# Editing a minibinder against a RelE/ParE family toxin

The binder covers a mixed surface on this type II toxin-antitoxin system RelE/ParE family toxin: a strand near the N terminus and neighboring helices bearing hydrophobic and acidic side chains.

Target sequence: MEFYSVLLKPSVEKDFRGLPKAILSRVFSAIENLGEEPFPSKAAKLEGMDRTFRIRIGDYRIIYEVEKTKKVITILYVRHRREVYRRF

Starting binder, 68 residues: MDELLKELKKNPGYIASQIALYLAARKQGVDDVKVKFYFSGGTVVEISSKDKLDSAEEIINTIKEKLQ

In silico complex, binder last:
């Protein structure tokens, strides 16, 4: 079993502050699990994006990139579903 | 003897990221955080909000205690 480093872009801490508390708890749980399971069954690859995936948490989306060679996941942002379309 | 520290150094990126994730959750006030640390020998250490850890040093010390 391969374990990935899960990195948070600095801007993601700002995203966390904007989330409802119950959503935030679920978001942290999902992010923690990515280190063990980088491609969970609930993750969907974003169309038109090479290494970018999303996980759905209520009305929110965790958007992340996976670099398999380095075993690194980078959390790009956590935003409401309506805000994701313009930013990938 | 720093054998536990040597184990943590085998995958420093992963270990550092799990520490950072736990601390970020604590800072945001998440009451039910749980973070697992997987070591190359198959050992798994879990820390949670019940441990009330607020620094990397505290986390490392707690991991050392749980690995004993």

Every structure and effect here is predicted, and none rests on binding measurements. Each step edits the reference, meaning the best binder so far, and is compared with it.

## Step 1: Q18R and L21E

Problem. In the binder's second helix, Q18 hydrogen-bonds to target E32, and L21 rests against target F28, I31 and E32. What happens when both become charged?

Solution. The variant falls far behind in the prediction, with no reliable bound structure. Burying glutamate among hydrophobic residues is the likely cost.

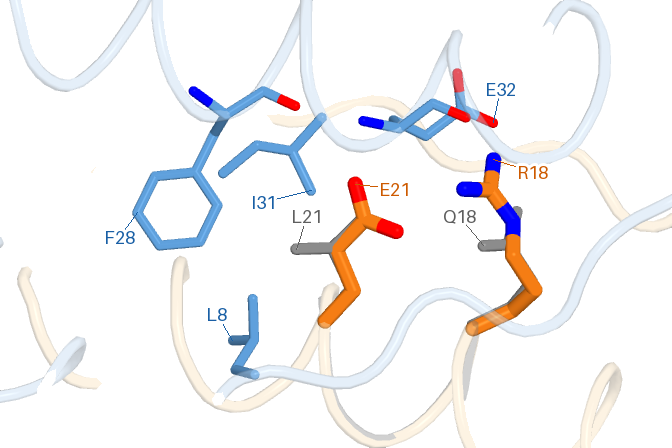
L21E and Q18R on the reference pose, with old side chains gray, new ones orange, and target L8, F28, I31 and E32 blue. The close-ups each come from a single predicted structure, whose polar contacts are dashed; the text counts only contacts that most of the models share.

## Step 2: A24R and K36P

Problem. The binder's helical A24 touches target F28, while K36, in its first strand, makes a backbone hydrogen bond to target E32. How do arginine and proline fare?

Solution. They are predicted to diminish binding greatly, leaving the binder's placement uncertain. Arginine may crowd a nonpolar site, and proline may distort the strand.

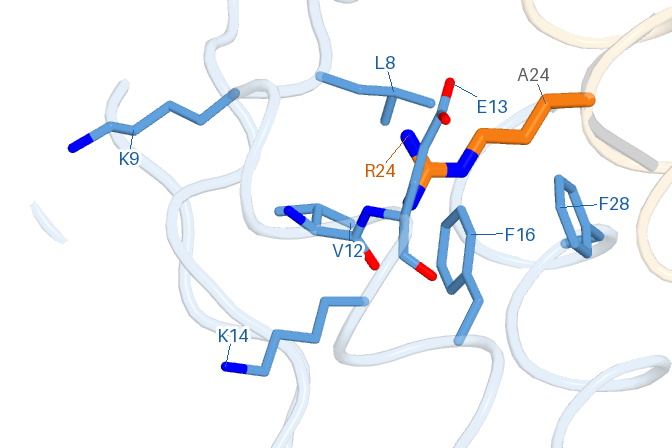
A24R on the reference pose, near target E13, F16 and F28.

## Step 3: K34R and Y38E

Problem. On the binder's strand, K34 grazes target E32, while Y38 lies against target F3 and hydrogen-bonds to E36. What do these edits do?

Solution. Expected affinity drops sharply, and no dependable complex emerges. Target E36 probably repels the glutamate.

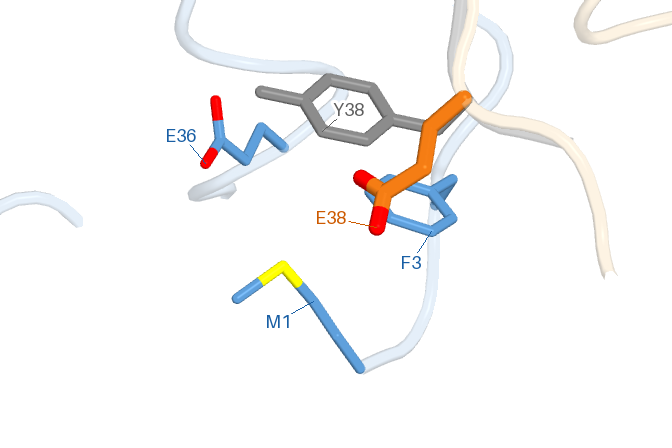
Y38E on the reference pose, beside target M1, F3 and E36.

## Step 4: L21A and A25I

Problem. Binder L21 and A25, a helical turn apart, both meet target F28. What if one shrinks and the other grows?

Solution. This pair comes out far behind in the prediction, without a credible docking arrangement. Alanine may leave a hollow that isoleucine cannot fill from its position.

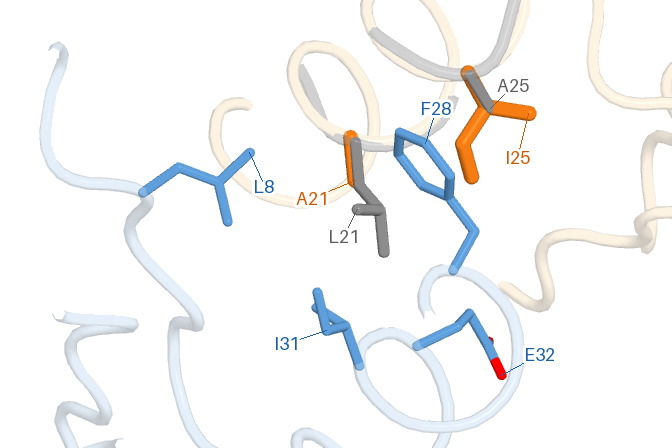
L21A and A25I on the reference pose, with target F28, I31 and E32.

## Step 5: A25P and Y38A

Problem. Binder A25 touches target F28, and binder Y38 covers target F3 and E36. How do proline and alanine compare?

Solution. A large loss of binding is predicted. P25 still meets target F28, but A38 makes no lasting contact, and the binder's backbone bonds to target S5 disappear. Helix distortion and lost packing could both contribute.

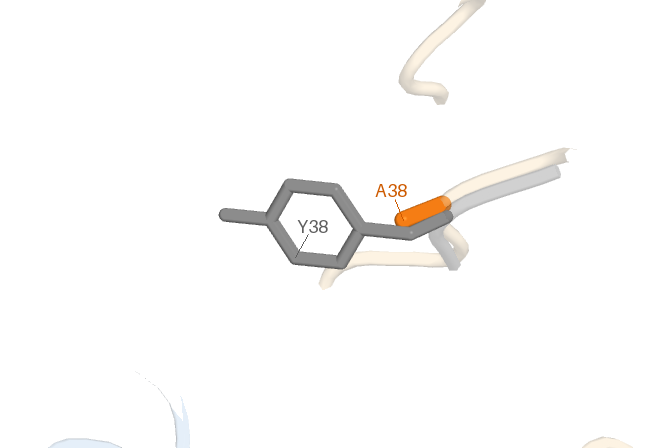
Y38A, with the old binder overlaid on the new pose and no target residue near enough to draw.

## Step 6: G13A and A24K

Problem. Binder G13, in the second helix, makes a backbone hydrogen bond to target S5, and binder A24 meets target F28. What follows from enlarging both?

Solution. The edits are expected to reduce affinity severely, and the bound arrangement is unresolved. A methyl group may obstruct the target strand, or lysine may suit the nonpolar site poorly.

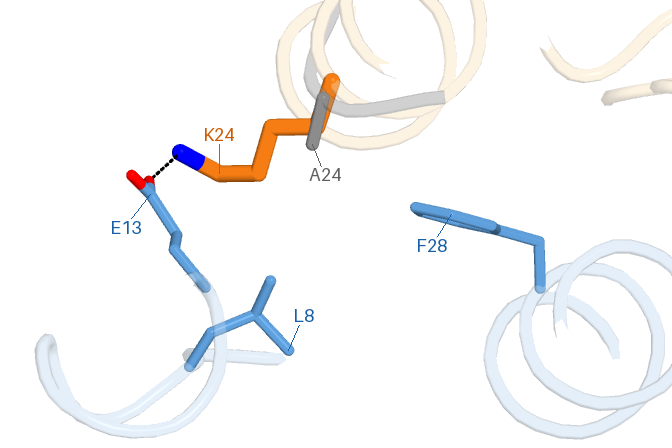
A24K with target L8, E13 and F28.

## Step 7: S17R and K34L

Problem. The binder's helical S17 nestles against target S5 and V6, hydrogen-bonding to the latter's backbone. Binder K34 skims target E32. What does replacing them do?

Solution. Predicted binding diminishes greatly, with no trustworthy placement. Arginine is probably too long for serine's niche.

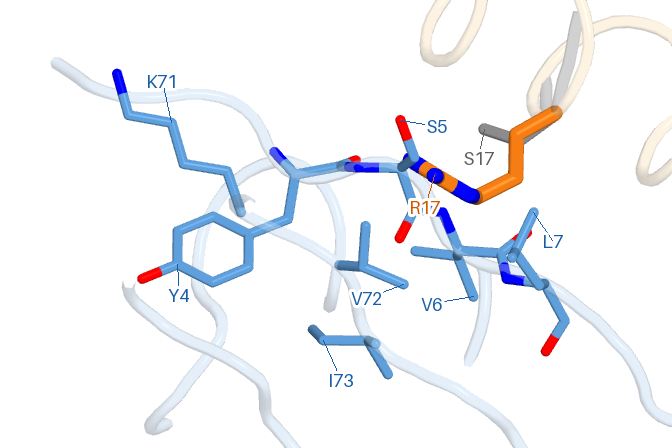
S17R on the reference pose, near target Y4, S5, V6 and L7.

## Step 8: L21E and Q28M

Problem. Binder L21 contacts target F28, I31 and E32. Further along the helix, Q28 contacts target F16, L24 and F28. Where do glutamate and methionine leave the design?

Solution. It lands far behind in the prediction, lacking a convincing complex. L21E, shared with step 1, is the suspect, though it is never tested alone.

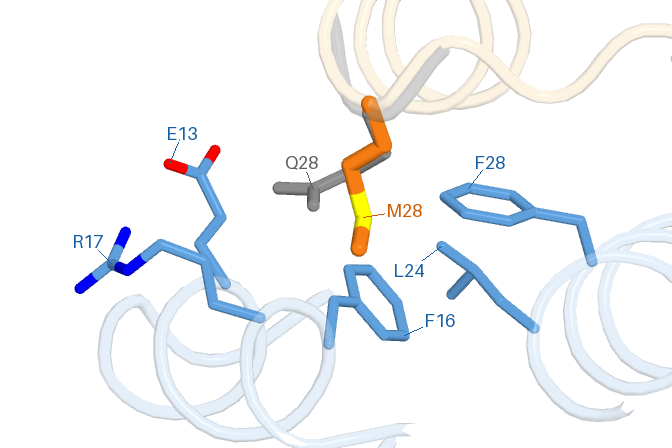
Q28M on the reference pose, with target F16, L24 and F28.

## Step 9: A24L and K36R

Problem. Binder A24 touches only target F28, and binder K36 bonds through its backbone to target E32. What do larger side chains change?

Solution. They are predicted to boost binding, and this variant replaces the start as the reference. Binder L24 spans target E13, F16 and F28. R36 keeps the backbone bond, adding salt bridges to target E32 and E36 and a hydrogen bond to N33, although binder Y38 loses its hydrogen bond. Fuller packing and charge pairing may both help.

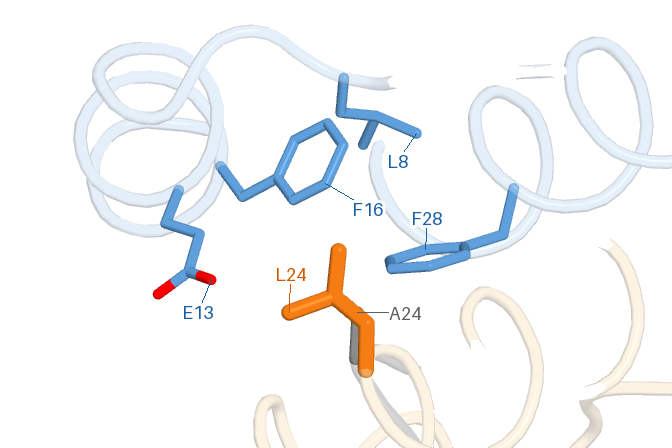
A24L among target L8, E13, F16 and F28.

## Step 10: Y14F and V35Q

Problem. The binder's helical Y14 lies against target F3, Y4 and G35, and its strand residue V35 against target E32. How does this pair of edits fare?

Solution. It comes out behind in the prediction. F14 retains the packing and Q35 hydrogen-bonds to target E32, but binder R36 loses its backbone bond there and binder L21 leaves target F28. The new bond may disturb its neighbors.

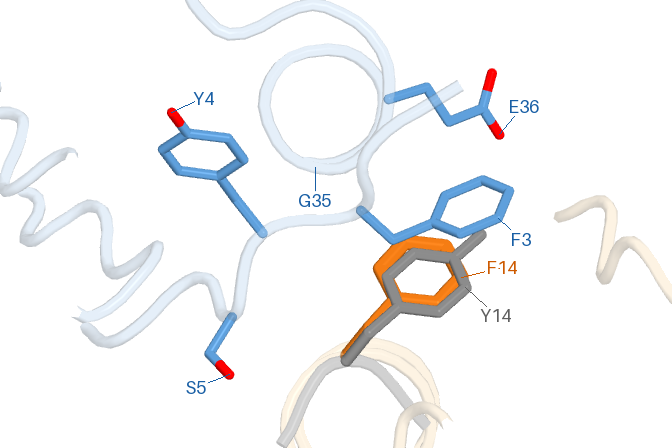
Y14F beside target F3, Y4, G35 and E36.

## Step 11: Y14K and L21M

Problem. Binder Y14 covers target F3, Y4 and G35, while binder L21 covers target F28, I31 and E32. What do flexible replacements do?

Solution. They are expected to reduce affinity greatly. Of those partners, K14 keeps only target F3, and M21 loses target F28. Unbranched chains seem to fill these sites less well.

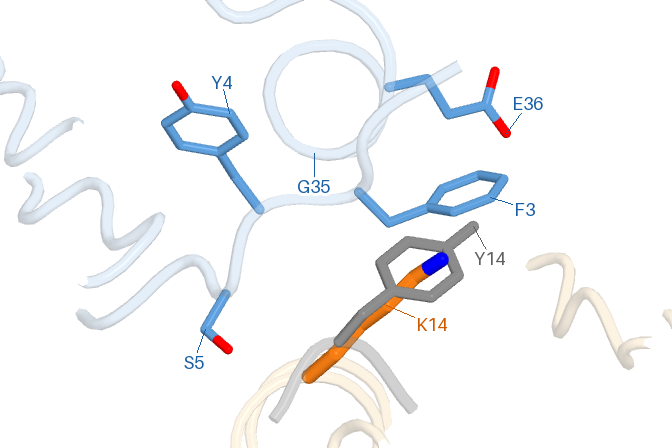
Y14K with target F3, Y4, S5 and G35.

## Step 12: K27E and Q28W

Problem. The binder's helical K27 forms a salt bridge with target E13, and its neighbor Q28 touches target F16 and F28. What comes of a reversed charge and a large ring?

Solution. Predicted binding is about unchanged, so the reference stays. E27 disengages, while W28 lies against target E13 and F16. Aromatic packing may offset the lost bridge.

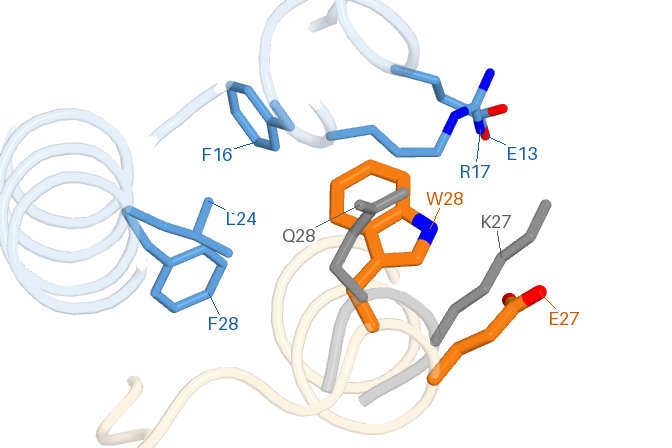
Q28W and K27E near target E13, F16 and R17.

## Step 13: Q18K and Y38R

Problem. Binder Q18 hydrogen-bonds to target E32, and binder Y38 rests on target F3 and E36. What does positive charge do here?

Solution. The variant comes out ahead in the prediction and becomes the reference. K18 forms salt bridges with target E32 and E36 and bonds to E32's backbone, while R38 preserves tyrosine's packing. Both plausibly complement this acidic patch.

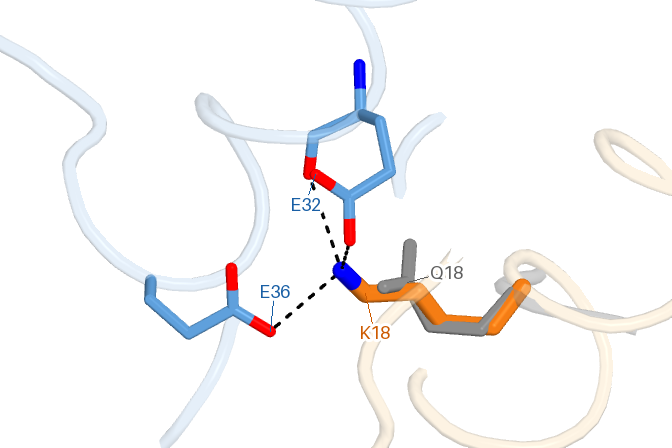
Q18K with target E32 and E36.

## Step 14: S17L and R38F

Problem. Binder S17 bonds to the backbone of target V6, and binder R38 touches target F3 and E36. What if both turn hydrophobic?

Solution. Expected affinity falls steeply. F38 keeps its partners, but L17 loses serine's hydrogen bond, and binder G13 and Y14 lose theirs to target S5. Leucine probably pushes the helix off the target strand.

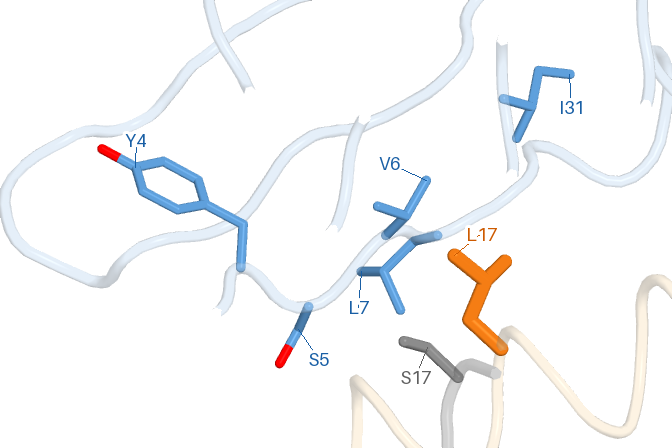
S17L beside target S5, V6 and I31.

## Step 15: Q28Y and V33L

Problem. Binder Q28 meets target F16 and F28, whereas V33, in a binder loop, has no persistent partner. What does added bulk do?

Solution. It is expected to enhance affinity, and both edits join the reference. Y28 rests against target E13 and F16 and hydrogen-bonds to E13 and R17, while L33 reaches target F28. Tyrosine's ring and hydroxyl appear suited to this partly polar site, though either edit could supply the gain.

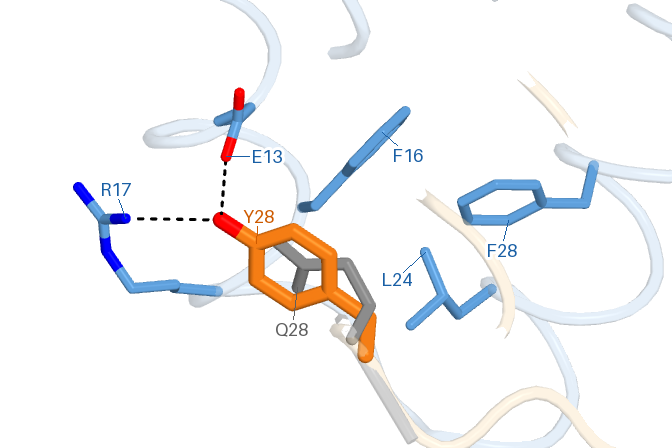
Q28Y among target E13, F16 and R17.

## Step 16: E7Q and A25V

Problem. E7, in the binder's first helix, only brushes target F3, and binder A25 touches target F28. How do these modest edits fare?

Solution. They are predicted to diminish binding. Both positions keep their partners, but hydrogen bonds from binder Y28 to target R17 and binder D32 to target S25 vanish. Valine may nudge the helix end and loop aside.

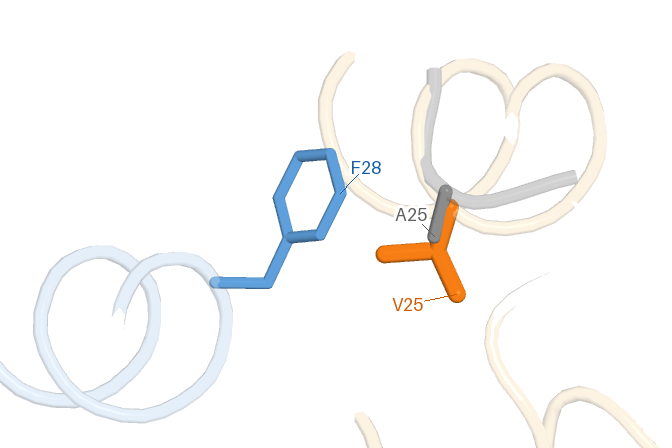
A25V against target F28.

## Step 17: K18N and L24W

Problem. Binder K18 pairs with target E32 and E36, and binder L24 contacts target E13, F16 and F28. What follows from shortening one and enlarging the other?

Solution. The prediction puts this variant far behind. N18 loses the salt bridges, and although W24 additionally reaches target L8, binder Y28 loses its bond to target R17. Lost charge pairing and crowding are both plausible causes.

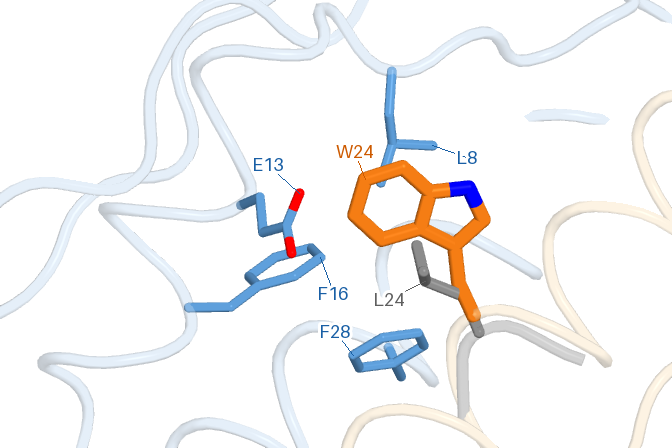
L24W with target L8, E13, F16 and F28.

## Step 18: G13T and D32H

Problem. Binder G13 hydrogen-bonds to target S5, and D32, in the binder's loop, to target S25. How do threonine and histidine compare?

Solution. Together they are expected to reduce affinity. T13 touches target S5 without the bond, and H32 has no stable contact. The missing hydrogen bonds probably matter.

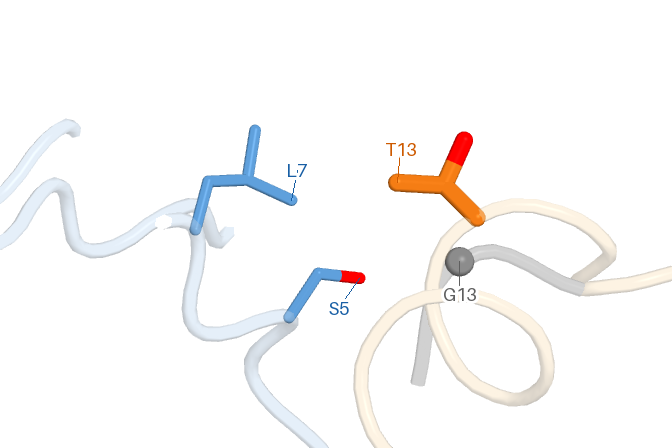
G13T beside target S5 and L7.

## Step 19: K18Q and R36K

Problem. Binder K18 and R36 each pair with target E32 and E36. What happens when both revert to their starting residues?

Solution. The variant comes out behind in the prediction. Both still engage target E32 but release E36. A new salt bridge from binder R38 to target E36 apparently falls short of compensating.

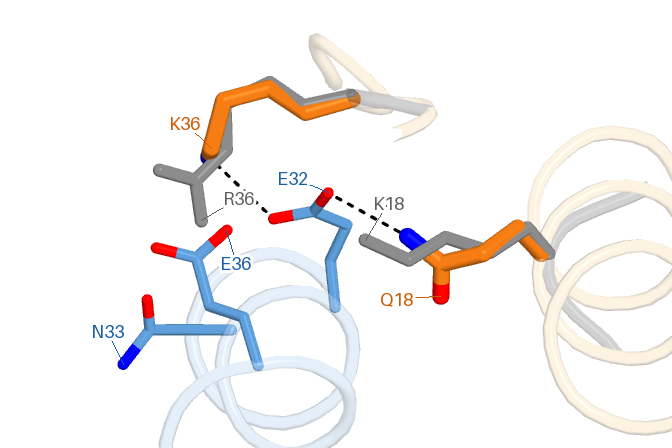
R36K and K18Q with target E32, N33 and E36.

## What the target wants

The best design is that of step 15, which carries Q18K, A24L, Q28Y, V33L, K36R and Y38R and comes out far ahead of the start in the prediction.

Final binder: MDELLKELKKNPGYIASKIALYLLARKYGVDDLKVRFRFSGGTVVEISSKDKLDSAEEIINTIKEKLQ

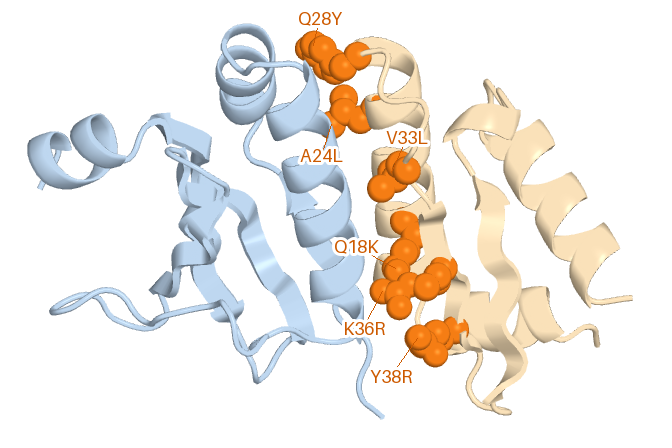
The final complex, with the target pale blue, the binder pale orange and side chains that differ from the start as orange spheres.

Because edits come in pairs, preferences at single positions are inferences. Along the target's N-terminal segment, the predictions favor small binder residues G13 and S17, which allow hydrogen bonds involving backbone atoms, alongside aromatic Y14. Around target F16 and F28, they favor leucines at binder positions 21, 24 and 33, alanine at 25 and tyrosine at 28. Facing target E32 and E36, they favor positive binder residues K18, R36 and R38.

On the binder, the predictions argue against charge at 21 or 24, extra bulk at 13, 17 or 25, glutamate at 38, and proline within the contacting helix or strand.